# Shaping a minibinder against a PemK/MazF family toxin

How can a small helical protein cover a surface where aromatic rings, aliphatic side chains, charges and exposed backbone lie close together? Burying nonpolar surface is generally favorable, but any polar group that loses its water needs a new partner. The site considered here poses this problem, and it belongs to a type II toxin-antitoxin system PemK/MazF family toxin from Dysosmobacter.

Target sequence: MKKRKQNLPRPAVHRMELWWAALPTVPGHVQRGTRPVVIVSNDLGNASSPVVSVVPCTTQRHKPALPTHVYLRGYGLSSGSIAMCEQVMPLDKSCLLRHIGTVYGWYDRLAIQHALATQLGIDLCINLAA

Starting binder, 81 residues: SEEEEMSDEEKEKISKELIEKYKEVRKKIIKEVKEEGKLPTLAEVMEKIQKYLPNIDPEDLQYLAIGLGKLLKKLMEKQQQ

At the start, the binder's N-terminal loop and helix 1 lie against target Arg73 to Tyr75 and Gly105 to Asp108. Helix 3 meets target Pro67, His114 and Thr118, while helix 4 runs from target Tyr71 past Tyr107 to Trp106 and Leu128.

Every structure and effect described here rests on a computed assessment of the interface, not on measurement. Each round makes substitutions in the template, meaning the best binder so far, and is judged against it.

## Round 1: glutamine 50 to tryptophan

With tryptophan at position 50, the binder is predicted to bind much more weakly. Gln50, in binder helix 3, only grazes target Ala65. The variant cannot be placed reliably on the target, so a lack of room for the large indole ring is only a possible explanation.

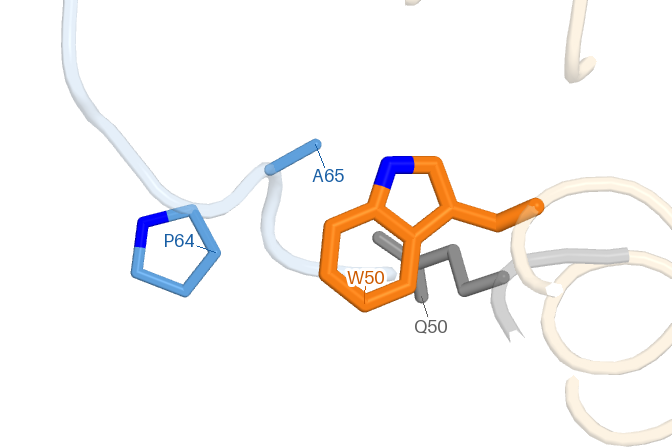
Glutamine 50 to tryptophan, overlaid on the template's pose near target Pro64 and Ala65, with the old side chain gray, the new one orange and target residues blue. Each close-up shows one of several predicted models, with close polar atoms joined by dashes; a bond that most other predictions lack is treated as absent in the text.

## Round 2: isoleucine 66 to tryptophan

Tryptophan at position 66 leaves predicted affinity about the same. In helix 4, binder Ile66 rests against target Tyr107 and Leu110; the tryptophan keeps Tyr107 and trades Leu110 for Trp106 and Leu128. Elsewhere, binder Gln62 gains a backbone hydrogen bond to target Tyr107, but binder Ser15 loses that tyrosine and binder Lys70 loses target Trp106. Gains and losses may cancel, and the template keeps isoleucine.

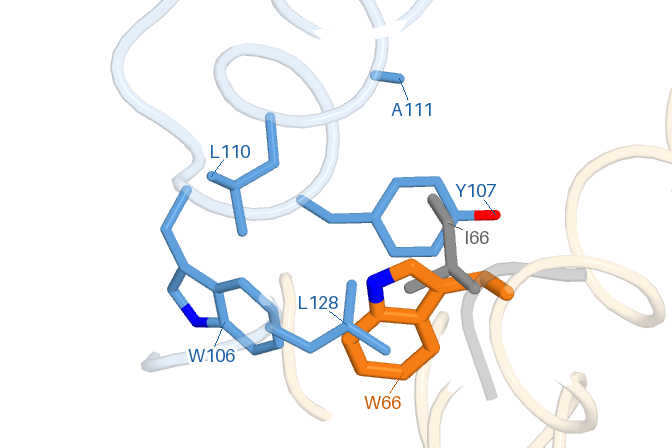
Isoleucine 66 to tryptophan, with target Trp106, Tyr107, Leu110 and Leu128.

## Round 3: glutamine 50 to phenylalanine

Phenylalanine at position 50 is predicted to impair binding severely. Where glutamine sits lightly by target Ala65, this variant gives no trustworthy complex. Both aromatic replacements fare alike, which suggests that this spot suits a slimmer or more polar side chain.

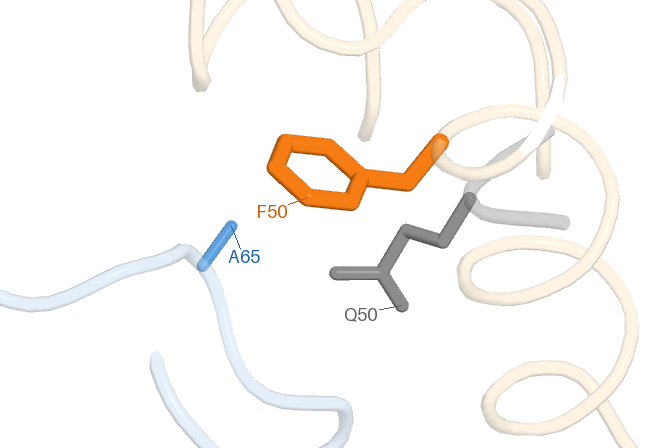
Glutamine 50 to phenylalanine, beside target Ala65.

## Round 4: aspartate 8 to glutamine

Predicted affinity decreases sharply with glutamine at position 8. Binder Asp8, in helix 1, lies against target Gly105 and Trp106 and hydrogen bonds to the backbone of Trp106 and Tyr107. A short carboxylate suits the free backbone NH groups at the start of a helix, and a longer, neutral amide may fit them poorly. The variant's placement is too uncertain to check this.

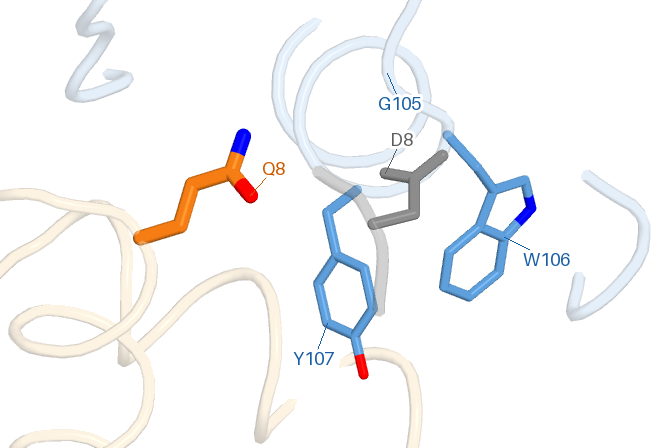
Aspartate 8 to glutamine, overlaid on the template's pose, with target Gly105, Trp106 and Tyr107.

## Round 5: lysine 70 to tryptophan

The variant with tryptophan at position 70 is predicted to bind far more weakly. Binder Lys70, in helix 4, contacts target Trp106 and Leu128, presumably through its hydrocarbon stem. No dependable arrangement emerges for the variant, perhaps because the indole is too bulky here. The starting design remains the template.

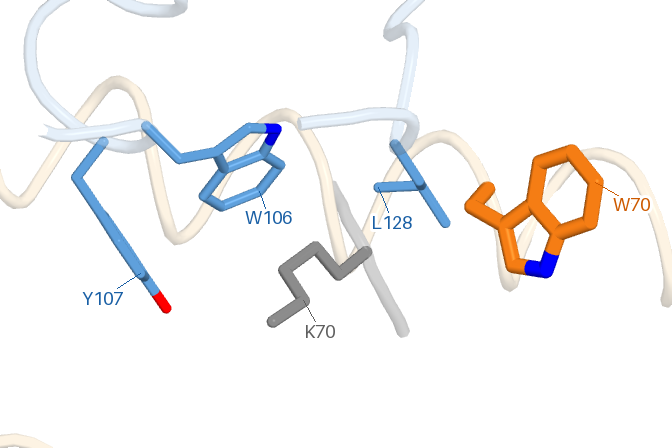
Lysine 70 to tryptophan, overlaid on the template's pose, with target Trp106, Tyr107 and Leu128.

## Round 6: lysine 70 to phenylalanine

Phenylalanine at position 70 is predicted to improve binding. It meets the same target residues as lysine, Trp106 and Leu128, but offers these nonpolar neighbors an uncharged ring. Size probably matters too, given the result with the larger tryptophan. In the N-terminal loop, binder Glu5 gains contact with target Tyr104, while binder Met6 leaves target Arg73. This variant becomes the template.

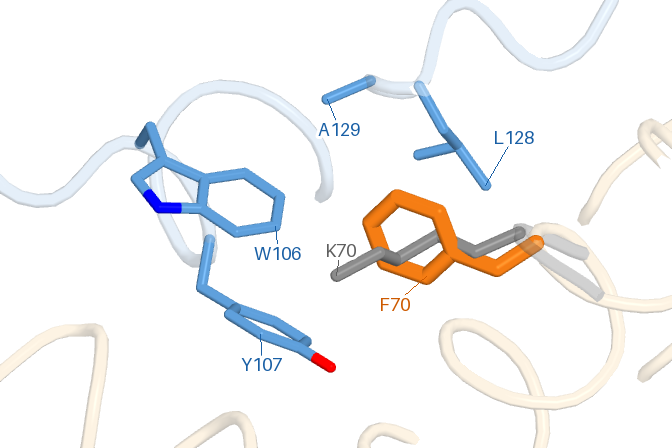
Lysine 70 to phenylalanine, with target Trp106, Tyr107, Leu128 and Ala129.

## Round 7: glutamate 5 to asparagine, leucine 39 to phenylalanine, glutamate 59 to lysine

Together, Asn5, Phe39 and Lys59 greatly decrease the binder's predicted affinity. Asn5 keeps the glutamate's hydrogen bond to target Tyr104 but loses its packing against target Gly74, Tyr75 and Tyr104. Binder loop position 39 touches target Cys125 before and after.

In helix 4, Lys59 still meets target Tyr71, but the salt bridge to target Arg73 is gone. Placing a positive charge near arginine is a plausible cost, although the effects of the substitutions cannot be separated. None is kept.

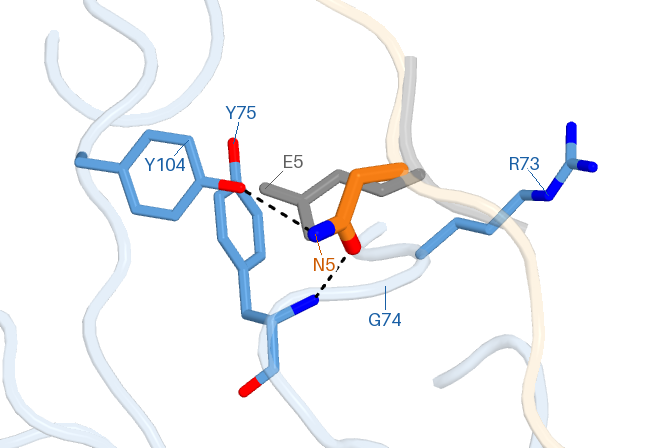
Glutamate 5 to asparagine, with target Arg73, Gly74, Tyr75 and Tyr104.

## Round 8: methionine 46 to alanine, lysine 48 to leucine, phenylalanine 70 to valine

A binder carrying Ala46, Leu48 and Val70 is predicted to bind more weakly. In helix 3, alanine gives up the methionine's contact with target Pro67, and position 48 has no lasting target contact in either form. Val70 retains target Trp106 but no longer reaches Leu128. Either shortened side chain could account for the loss, and the template stands.

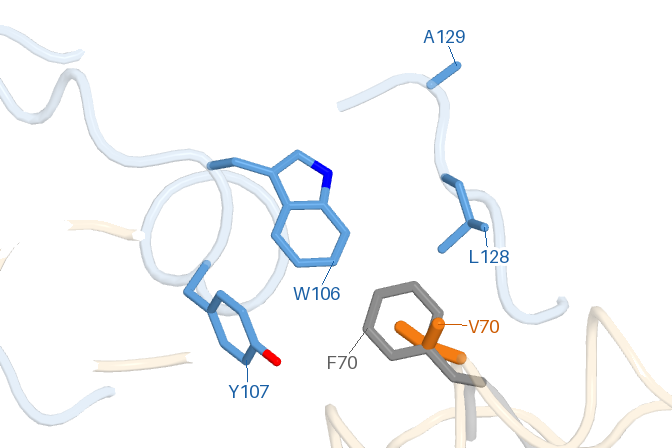
Phenylalanine 70 to valine, with target Trp106, Tyr107, Leu128 and Ala129.

## Round 9: glutamate 3 to asparagine

Asparagine at position 3 is predicted to impair binding greatly. Binder Glu3, in the N-terminal loop, merely brushes target Gly74, Leu77 and Ser78, and the variant has no reliable placement. Such faint contacts do not explain so large an effect. Glutamate stays.

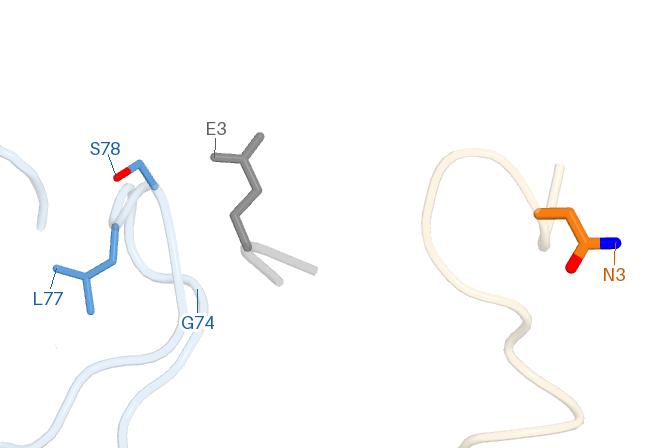
Glutamate 3 to asparagine, overlaid on the template's pose, with target Gly74, Leu77 and Ser78.

## Round 10: glutamate 4 to aspartate, serine 15 to alanine, leucine 42 to serine

Predicted affinity decreases when the binder takes Asp4, Ala15 and Ser42. Loop position 4 loses a marginal contact with target Arg73. In helix 1, Ala15 touches target Tyr107 but cannot make the serine's hydrogen bond to it. In helix 3, Ser42 keeps the leucine's partner, target His114, and adds Ile126, though with much less nonpolar surface. The missing hydrogen bond or poorer burial may be responsible, and the template is unchanged.

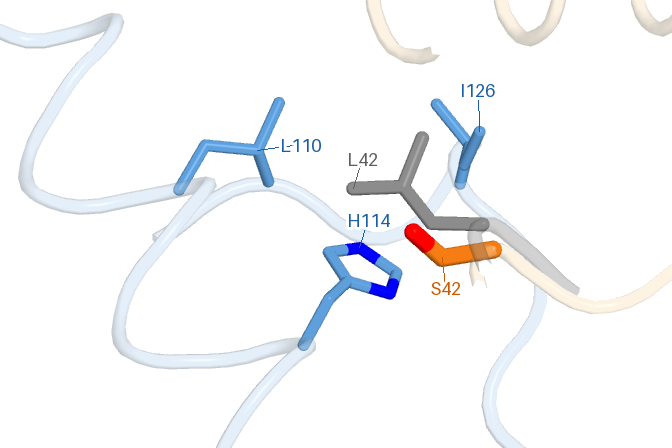
Leucine 42 to serine, with target Leu110, His114 and Ile126.

## Round 11: aspartate 8 to phenylalanine

With phenylalanine at position 8, the design is predicted to bind much more weakly, and its position on the target becomes uncertain. The ring cannot reproduce the aspartate's hydrogen bonds to the backbone of target Trp106 and Tyr107. Taken with the glutamine result, this suggests a preference for a short, acidic side chain, and binder Asp8 is retained.

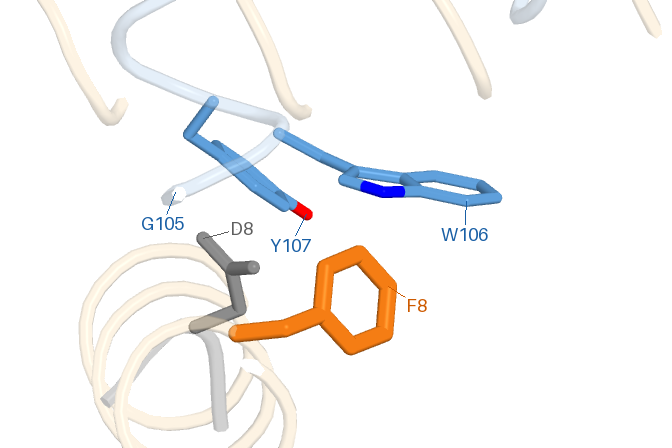
Aspartate 8 to phenylalanine, with target Gly105, Trp106 and Tyr107.

## Round 12: alanine 43 to phenylalanine

Phenylalanine at position 43 decreases predicted affinity. Binder Ala43, in helix 3, sits against target Thr118, and the ring keeps that contact while also reaching Pro67. An added contact need not help: a bulky group may hold a closely fitting helix away from the surface. The template keeps alanine.

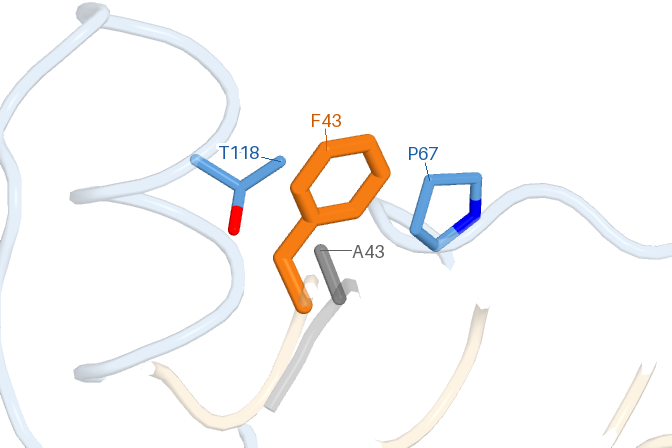
Alanine 43 to phenylalanine, with target Pro67 and Thr118.

## Round 13: glutamate 5 to proline, lysine 11 to phenylalanine, methionine 46 to histidine

The binder with Pro5, Phe11 and His46 is predicted to bind more tightly. Pro5 lies against target Tyr75 and Tyr104, without the glutamate's hydrogen bond. In helix 1, Phe11 gives up the lysine's hydrogen bond to target Tyr75 and salt bridge to Asp108, and covers target Trp106 as well as Tyr107. His46, like methionine, meets target Pro67.

Binder Met6 gains packing and a backbone hydrogen bond with target Tyr107, and binder Gln50 bonds to the backbone of target Ala65. Binder Asp8 loses its hydrogen bonds to the target backbone, so these appear dispensable in this setting. Packing between rings and a stiffer loop may outweigh the lost polar interactions, but no single substitution can be credited. All three enter the template.

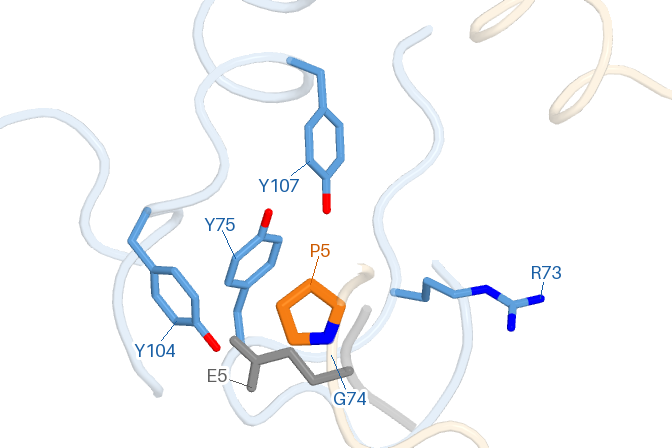
Glutamate 5 to proline, with target Gly74, Tyr75, Tyr104 and Tyr107.

## Round 14: glutamate 47 to leucine

Predicted affinity increases with leucine at position 47. Binder Glu47, in helix 3, has no persistent partner on the target, whereas leucine settles against target Pro67. Proline presents a nonpolar ring, and covering it with an aliphatic side chain is the likely benefit. This substitution is made alone, so it earns the credit, and it joins the template.

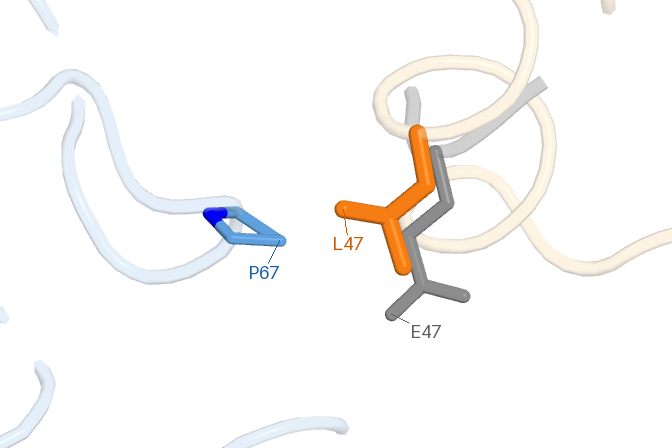
Glutamate 47 to leucine, beside target Pro67.

## Round 15: glutamate 3 to asparagine, methionine 6 to leucine, isoleucine 29 to valine

Introducing Asn3, Leu6 and Val29 makes little difference to the binder's predicted affinity. Position 3 exchanges packing against target Arg73 for glancing contacts along the same target loop. Leu6 keeps the backbone hydrogen bond to target Tyr107 but loses the methionine's packing there. Position 29, in helix 2, has no regular target contact either way.

Binder Gln62 gains a hydrogen bond to target Asp108 and binder Tyr63 meets target Tyr107, while binder Ile66 leaves target Trp106. These shifts may balance, and the template stays as it is.

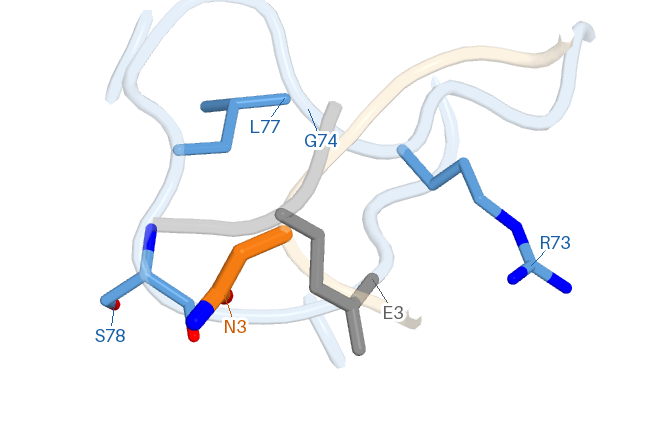
Glutamate 3 to asparagine, with target Arg73, Gly74, Leu77 and Ser78.

## Round 16: glutamate 3 to asparagine

On this template, asparagine alone at position 3 leaves predicted binding essentially unchanged, and it is not adopted. The glutamate's contact with target Arg73 gives way to a light touch on target Gly74. The same substitution is very costly in round 9, so its effect appears to depend on the rest of the binder. Perhaps the substitutions adopted since then make the interface more tolerant.

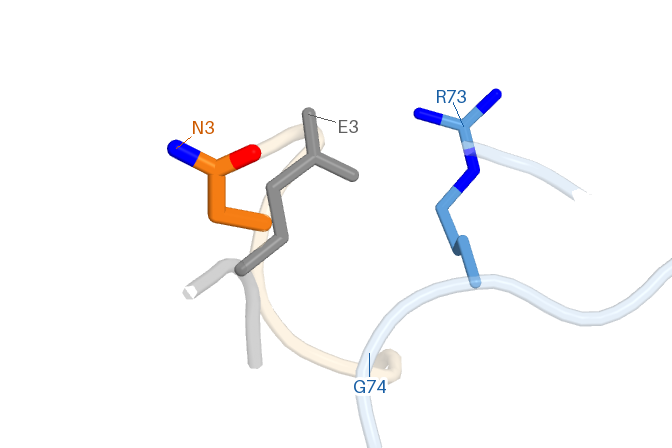
Glutamate 3 to asparagine, with target Arg73 and Gly74.

## The resulting design

The best design is the template from round 14, which is predicted to bind far more tightly than the start and has a confidently modelled interface. It carries Pro5, Phe11, His46, Leu47 and Phe70.

Final sequence: SEEEPMSDEEFEKISKELIEKYKEVRKKIIKEVKEEGKLPTLAEVHLKIQKYLPNIDPEDLQYLAIGLGFLLKKLMEKQQQ

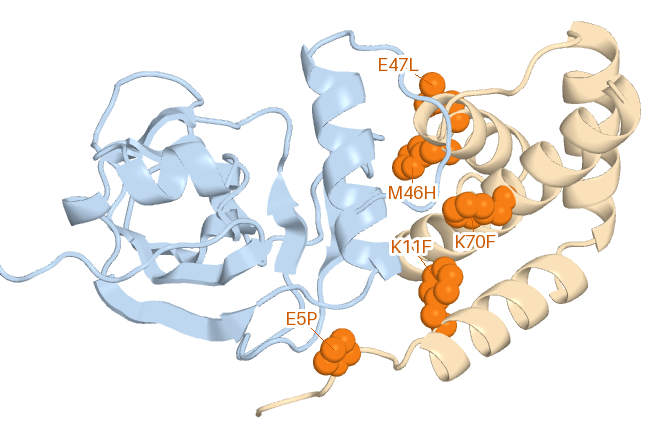
The whole final complex, with the target pale blue, the binder pale orange and side chains that differ from the start as orange spheres.

## What this target wants from a binder

The predictions favor nonpolar cover of the appropriate size on two target patches. One surrounds target Trp106, Tyr107 and Leu128 and is covered by binder Phe70, Ile66 and Phe11. The other is target Pro67, met by binder Leu47, His46 and the small Ala43. Phe70 and Leu47 are each supported by a single substitution, whereas Phe11 and His46 are supported only as a group with Pro5, which lies against target Tyr75 and Tyr104.

Around these patches, the favored design keeps polar residues: binder Asp8 beside target Trp106, binder Gln50 and Gln62 bonded to the backbone of target Ala65 and Tyr71 respectively, and binder Glu59 paired with target Arg73.

The predictions argue against aromatic rings at binder positions 8, 43 and 50, glutamine at 8 and tryptophan at 70. Less certainly, because the evidence comes from combined substitutions, they also disfavor reversing the charge at 59 or shrinking the side chains at 42, 46 and 70.